# Design review: a minibinder against a cation efflux protein domain

The target is a cation efflux protein cytoplasmic domain-containing protein from Oscillatoriales, and the sequence may cover just one domain: MAIAPEAIQDIVMQVPGVINCHKIASRGLVGRQVFIEMHLIVEAKNVENAHKITEDVEVHLRQRFGSVRVSIHVEPITYQSDQISF

The starting design is an 86-residue minibinder: SLEYVYFINVGGKTQFIVFKEEYKGAMDMMDEALEEYMEAGEEAEEAFMEFLEKAEDLIDEAEDMSPEEVEDAFEEIRDEFLDAIN

Predicted structure:
Amino acid sequence: MAIAPEAIQDIVMQVPGVINCHKIASRGLVGRQVFIEMHLIVEAKNVENAHKITEDVEVHLRQRFGSVRVSIHVEPITYQSDQISF
Amino acid sequence: SLEYVYFINVGGKTQFIVFKEEYKGAMDMMDEALEEYMEAGEEAEEAFMEFLEKAEDLIDEAEDMSPEEVEDAFEEIRDEFLDAIN
């Protein structure tokens, strides 16, 4: 069963490193596996840290909602490398 | 029959759309429009909201249409959306 975007946002925003999530969509056959898609803005020092934040989001969603398929688009501004925030 | 559900957050509003299994062709058009929206920038938001409104209207009218007629109508509104964002 598809999951309300508000419920997804509540879970995602609990994950350390997530600044924002938007363009949230969920879809699926009633009683079957749910597909979730979203865009994230994350605070990460590099691509590896950004990837780890997305994995944490997926884990939280699976802990709350069970077997879900998740597609996360990380927004480019979060990939500024080891540059120090000035 | 089985139902396929979409929950989509667009423009601060959550849209709820339900397809019966027999409308698989129309669902394919819906999925394509959604994927293009997910890849597009902020400028696509208004056009996608218009697409979803038309999609809801078509689903409400679908009981008076053949599945092929529904698919053709969805193809038309999908093409309108794609044209609007290109």
């Amino acid at each position: 069963m598809a999951i309300a975007p508000e419920a997804i946002q509540d879970i995602v925003m609990q994950v350390p490193g997530v600044i924002n999530c938007h363009k949230i969509a969920s879809r699926g056959l009633v009683g079957r596996q749910v597909f979730i898609e979203m865009h994230l803005i994350v605070e990460a020092k590099n691509v590896e840290n950004a990837h780890k934040i997305t994995e944490d989001v997926e884990v939280h969603l699976r802990q709350r909602f069970g077997s879900v398929r998740v597609s996360i688009h990380v927004e480019p501004i979060t990939y500024q490398s080891d540059q120090i925030s000035f | 029959s089985l139902e396929y559900v979409y929950f989509i957050n667009v423009g601060g509003k959550t849209q709820f759309i339900v397809f019966k299994e027999e409308y698989k062709g129309a669902m394919d058009m819906m999925d394509e429009a959604l994927e293009e929206y997910m890849e597009a920038g902020e400028e696509a938001e208004e056009a996608f909201m218009e697409f979803l409104e038309k999609a809801e209207d078509l689903i409400d009218e679908a009981e008076d249409m053949s599945p092929e007629e529904v698919e053709d109508a969805f193809e038309e509104i999908r093409d309108e959306f794609l044209d609007a964002i290109n």

The site centers on a target strand running from Ala25 to Leu29. The binder's first strand and the loop before it lie alongside, with binder Glu3, Val5, Phe7 and Asn9 forming backbone hydrogen bonds to target Val30, Gly28, Ser26 and Ile24, respectively. Binder Val5, Phe7, Asn9 and Thr14 also meet the target's N-terminal segment, Ala2 to Glu6. The end of the binder's first helix reaches target Lys23, Glu37 and His39.

All structures and mutational effects described here come from computation, with no experimental measurement. Each variant is compared with the parent sequence, meaning the best design so far, and replaces it only by scoring better.

## 1. Y37W

Predicted affinity falls with Y37W, in the binder's first helix. Tyr37 rests against target Lys23 and hydrogen-bonds to it through its own backbone, whereas the tryptophan variant cannot be placed reliably on the target. Tryptophan offers the same backbone groups, so the likely difficulty is fitting a differently shaped ring beside the lysine.

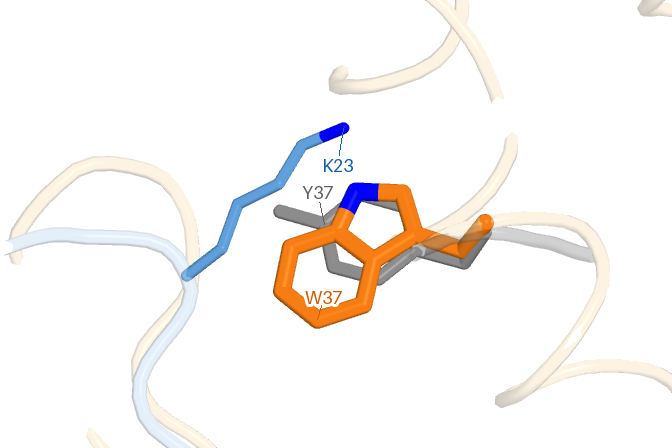
Y37W beside target Lys23, with the old side chain in gray, the new one in orange and the target residue in blue. Dashes in these pictures mark polar contacts in a single prediction; the text follows the consensus of the predictions, so the two can differ.

## 2. M38R

M38R, at the next helix position, is predicted to be strongly deleterious. Binder Met38 lies against target Lys23 and Glu37, and its backbone hydrogen-bonds to target His39. With arginine, no dependable binding geometry emerges. Although a salt bridge to Glu37 looks possible, this spot may suit a flexible, uncharged side chain better than a charge that must shed water to fit.

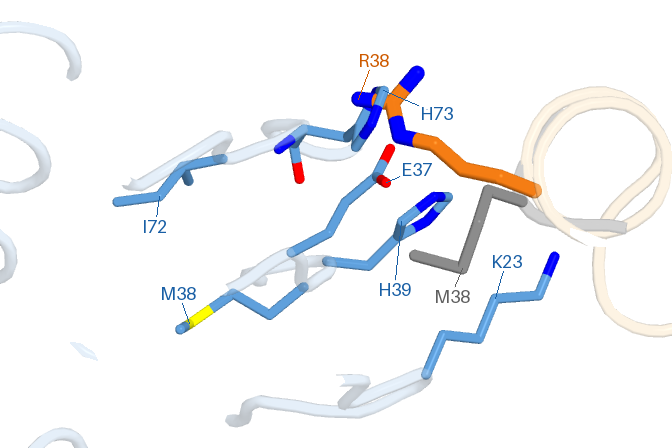
M38R laid onto the parent's pose, among target Lys23, Glu37, Met38, His39, Ile72 and His73.

## 3. E39L

The first-helix mutation E39L is far inferior by the score. Binder Glu39 only grazes target His73, yet leucine leaves the arrangement of the complex uncertain. So slight a contact hardly explains the loss. Removing a negative charge or exposing a hydrophobic group near the helix end may contribute.

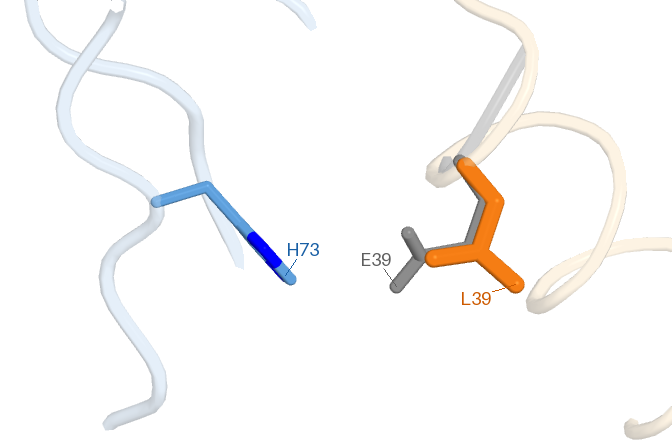
E39L superimposed on the parent's pose, next to target His73.

## 4. M38K

With M38K, predicted affinity falls sharply. The methionine's contacts with target Lys23, Glu37 and His39 give way to a complex with no well-defined geometry. Lysine is unbranched and close to methionine in size, which suggests that charge is more of a problem here than bulk.

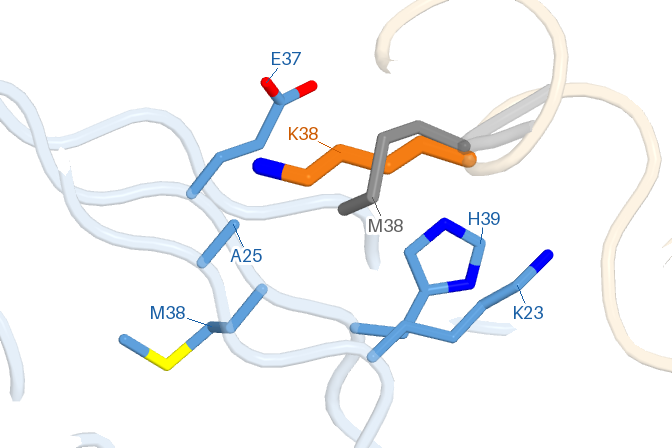
M38K laid onto the parent's pose, with target Lys23, Ala25, Glu37, Met38 and His39.

## 5. K24E

K24E, a charge reversal early in the binder's first helix, is predicted to be highly deleterious. Binder Lys24 has no persistent contact with the target, and the variant finds no reliable placement. The contacts do not explain this result, though an effect on the binder's own fold is possible.

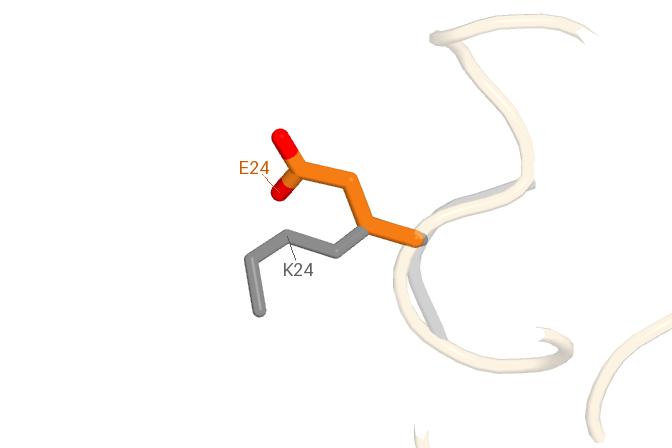
K24E overlaid on the parent's pose, with no target residue near enough to draw.

## 6. F7Q

Predicted affinity rises with F7Q, in the binder's first strand. Phe7 covers target Ala2, Ile3, Ala4 and Pro5. Gln7 still touches Ala2 and Pro5, keeps the backbone pairing with target Ser26, and adds a hydrogen bond to the backbone of Ala2. Nearby, binder Asn9 gains packing against target Ile24.

An amide can satisfy an exposed backbone group as a phenyl ring cannot, which may offset the reduced packing in this particular sequence. F7Q is carried forward.

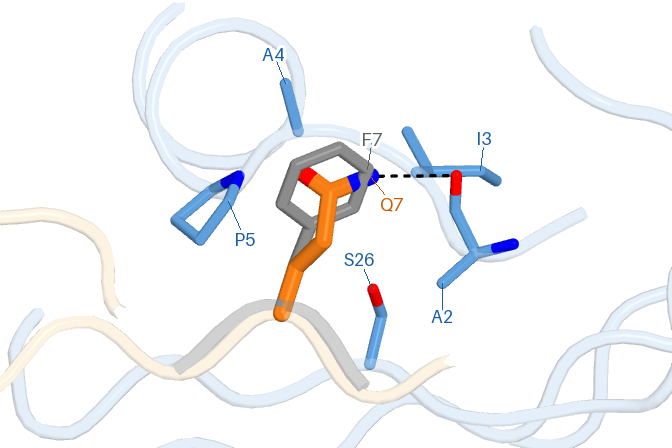
F7Q with target Ala2, Ile3, Ala4, Pro5 and Ser26.

## 7. Q7F and I59M

Combining the reversion Q7F with I59M, in the binder's second helix, gives a variant far inferior by the score. Phe7 recovers its contacts with target Ile3 and Ala4 but gives up the hydrogen bond to Ala2. The binder also shifts on the target, and its Asn9 no longer packs against target Ile24. Neither residue at binder position 59 makes a lasting target contact. Undoing the previous gain probably contributes, but the two mutations are not separated here.

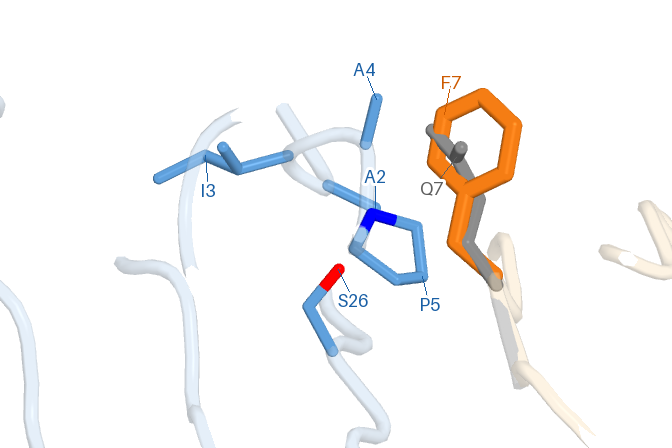
Q7F against the target's Ala2 to Pro5 segment and Ser26.

## 8. N9H

N9H, further along the first strand, is predicted to be beneficial. Like asparagine, His9 touches target Pro5 and pairs with the backbone of target Ile24, but it trades packing on Ile24 for contact with target Phe86. The flat imidazole ring plausibly offers a better surface to proline and phenylalanine than the small amide does. The parent sequence now carries F7Q and N9H.

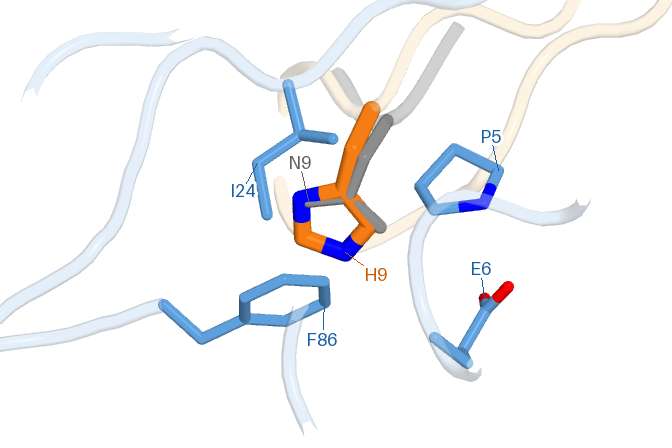
N9H among target Pro5, Glu6, Ile24 and Phe86.

## 9. Q7F and E36A

Predicted affinity falls steeply when Q7F is paired with E36A, in the first helix. In the current parent, Gln7 packs only against target Pro5 while pairing with the Ser26 backbone. Phe7 extends the packing across target Ala2 to Pro5, but binder His9 loses target Phe86, and a hydrogen bond that the parent makes from binder Tyr4 to target Arg27 disappears. Binder position 36 has no consistent target contact either way. The losses along the strand may outweigh the local gain, though neither mutation can be blamed alone.

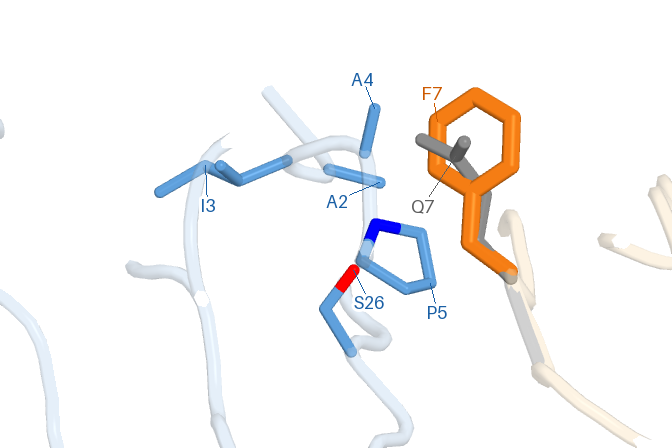
Q7F beside target Ala2, Ile3, Ala4, Pro5 and Ser26.

## 10. V5G and Q7W

The first-strand pair V5G and Q7W is inferior by the score. Both positions keep their backbone bonds, to target Gly28 and Ser26. Trp7 spreads over target Ala2 to Pro5, while Gly5 lacks the valine's contact with Ala2. Binder His9 gains a hydrogen bond to the backbone of target Phe86, but binder Tyr4 loses its bond to target Arg27 and binder Ile8 comes away from target Ala25. Glycine favors strands much less than valine does and may loosen this one, although its effect cannot be told apart from the tryptophan's.

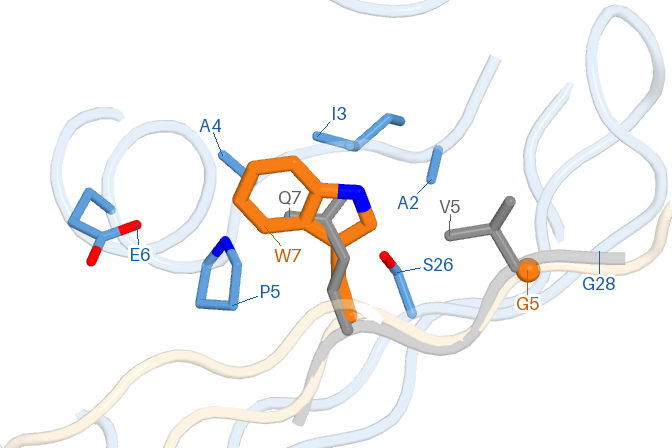
V5G and Q7W with target Ala2 to Glu6, Ser26 and Gly28.

## 11. Y37A

Y37A is predicted to be severely deleterious. Alanine removes the ring that lies against target Lys23, and the modelled complex becomes unreliable. Together with Y37W, this suggests that an available backbone bond is not enough: tyrosine seems to supply a suitably sized surface for the lysine's hydrocarbon chain.

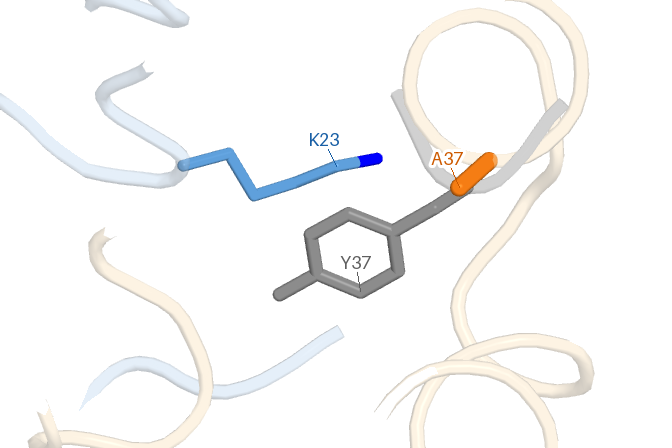
Y37A next to target Lys23.

## 12. Q7F

On its own, Q7F makes predicted affinity fall a long way. Gln7 contacts target Pro5 and Ser26, whereas this variant has no trustworthy placement. The reversion is therefore enough to cause a large loss in this parent without E36A. Since Phe7 sits against the target in the starting design, its effect appears to depend on the surrounding sequence.

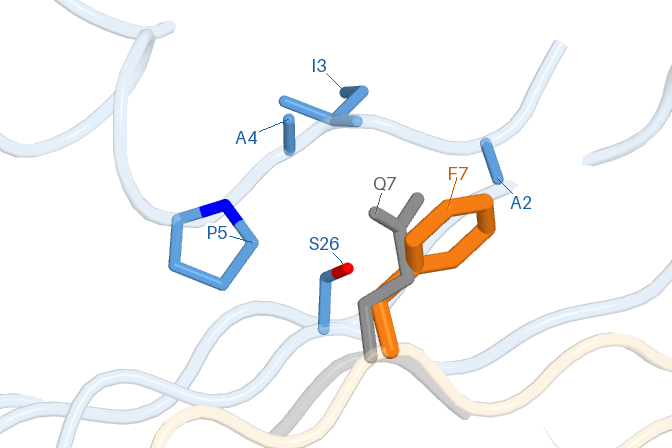
Q7F laid onto the parent's pose, with target Ala2 to Pro5 and Ser26.

## 13. I8L

The first-strand mutation I8L is predicted to be deleterious. Leucine touches target Ala25 just as isoleucine does, but neighboring binder His9 loses its contact with target Phe86. Isoleucine's beta branch favors an extended backbone and may help to hold the histidine in position.

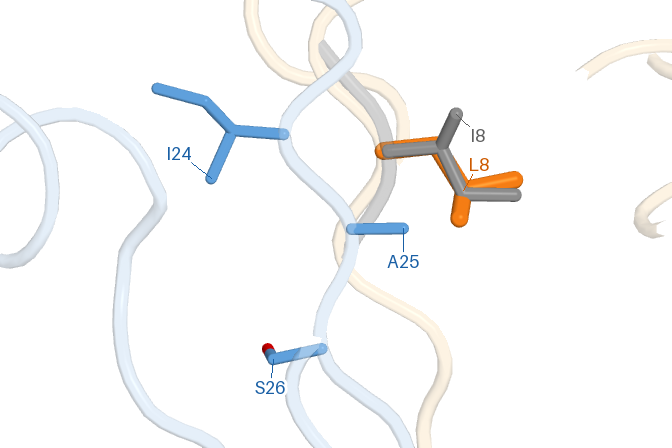
I8L with target Ile24, Ala25 and Ser26.

## 14. Q7L

Q7L is markedly inferior by the score. In place of glutamine's packing on target Pro5 and pairing with Ser26, there is no clearly defined binding mode. Leucine is similar in size but branches earlier and lacks the amide, so either shape or polarity could matter. Hydrophobicity alone does not appear to satisfy this position.

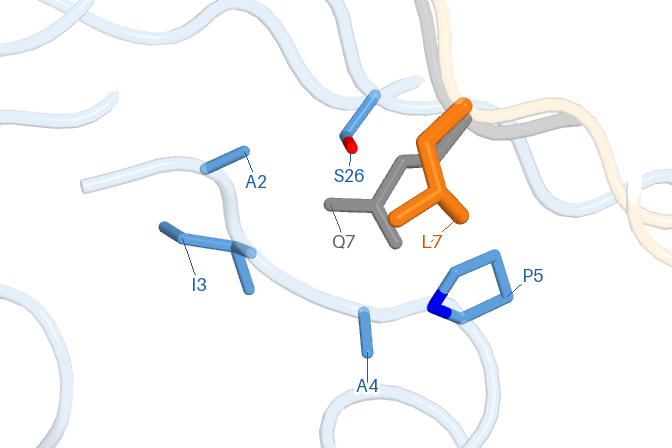
Q7L superimposed on the parent's pose, near target Ala2 to Pro5 and Ser26.

## 15. E3Q and M38E

Predicted affinity falls heavily with E3Q, in the binder's opening loop, together with M38E. In the parent, Glu3 pairs with the backbone of target Val30, and Met38 meets target Lys23, Glu37 and His39. The variant cannot be positioned with confidence. A carboxylate near target Glu37 could be repelled, and the result fits the other charged replacements of Met38, but a contribution from E3Q cannot be excluded.

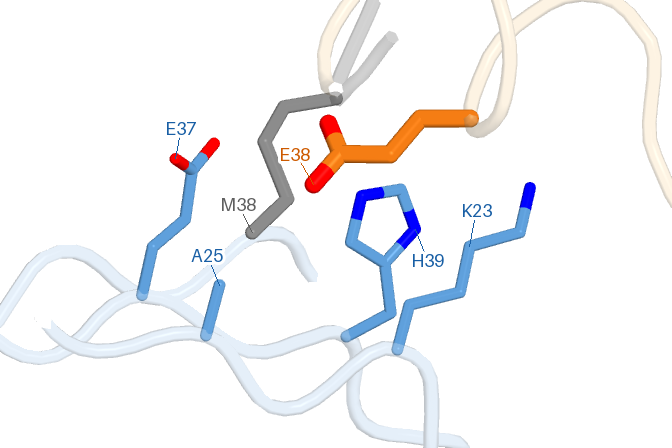
M38E among target Lys23, Ala25, Glu37 and His39.

## 16. Q7F and F16K

Q7F combined with F16K, in the binder's second strand, is superior by the score. Phe7 widens the glutamine's contact with target Pro5 to include Ala2, Ile3 and Ala4, and keeps the Ser26 pairing. Binder Ile8 loses its contact with target Ala25. Position 16 makes no sustained contact with the target as either residue.

Variant 12 differs from this one only at position 16, so F16K is what turns the reversion from a large loss into a gain. The contacts do not show how, but lysine may alter the packing or surface polarity of the binder's own sheet. Both mutations enter the parent sequence, which keeps His9.

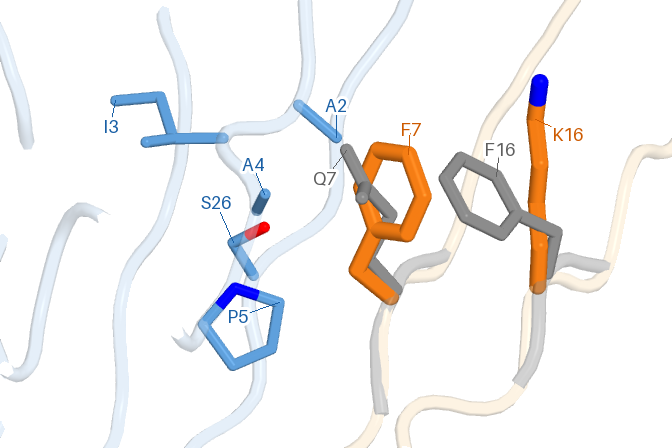
Q7F and F16K, with target Ala2, Ile3, Ala4, Pro5 and Ser26.

## 17. K20P

K20P is predicted to be essentially neutral. Neither lysine nor proline in this binder loop engages the target consistently, and the loop apparently accommodates proline's restricted backbone. The parent sequence keeps Lys20.

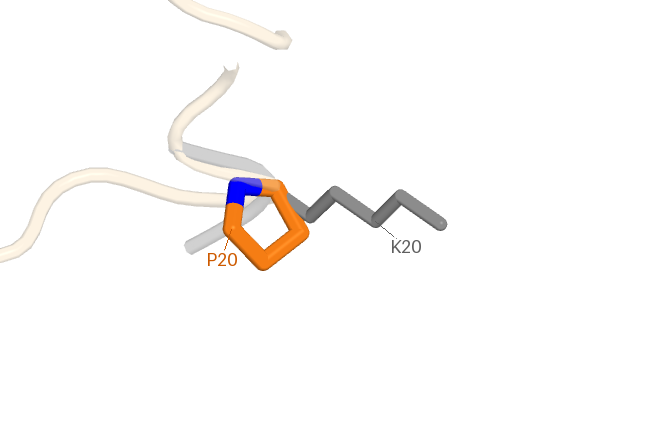
K20P, with no target residue close enough to be shown.

## 18. Y4H

With Y4H, at the start of the first strand, predicted affinity falls. Tyr4 lies across target Arg27, Gly28 and Leu29 and hydrogen-bonds to Arg27. His4 retains Gly28 and Leu29 but loses both interactions with the arginine, probably because its shorter side chain cannot reach. Tyr4 stays.

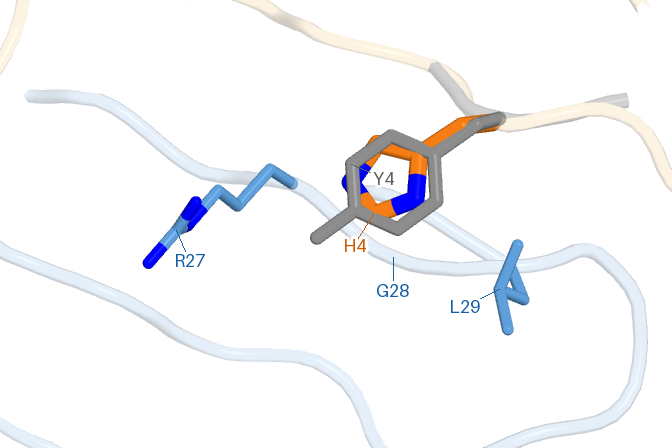
Y4H beside target Arg27, Gly28 and Leu29.

## The resulting design

The best design overall is variant 16: SLEYVYFIHVGGKTQKIVFKEEYKGAMDMMDEALEEYMEAGEEAEEAFMEFLEKAEDLIDEAEDMSPEEVEDAFEEIRDEFLDAIN

It differs from the start only by N9H and F16K, since position 7 has returned to phenylalanine. It is far superior to the starting design by the score, and its interface is predicted with confidence.

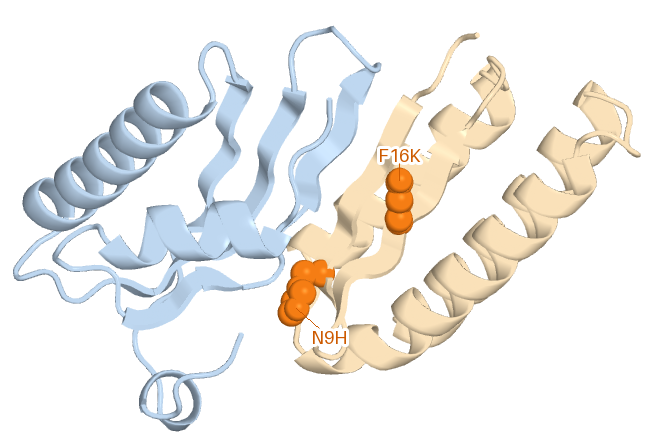
The whole final complex, with the target in pale blue, the binder in pale orange and the side chains that differ from the start as orange spheres.

## What this target wants from a binder

The predictions favor a strand that pairs with the target backbone from Ile24 to Val30, through binder positions 3, 5, 7 and 9. Along it, they prefer tyrosine at position 4, long enough to bond to target Arg27, and histidine at position 9, whose ring meets target Pro5 and Phe86. Beta-branched isoleucine is preferred to leucine at position 8, and Val5 is reasonable to keep, although it is never varied alone. Binder Leu2, Tyr6, Thr14 and Leu34 also touch the target, but their preferences are untested.

Binder position 7, facing the target's N-terminal segment, is best chosen together with position 16. Glutamine is favored while the binder has Phe16, but phenylalanine paired with Lys16 scores better still.

At the end of the binder's first helix, the predictions favor Tyr37 and an uncharged Met38 packed against target Lys23, with backbone hydrogen bonds to target Lys23 and His39. They disfavor a charge at binder position 38, a larger or much smaller side chain at 37, and leucine at 7 or 39. Residues away from the interface also need care, since reversing the charge of binder Lys24 is predicted to be very costly.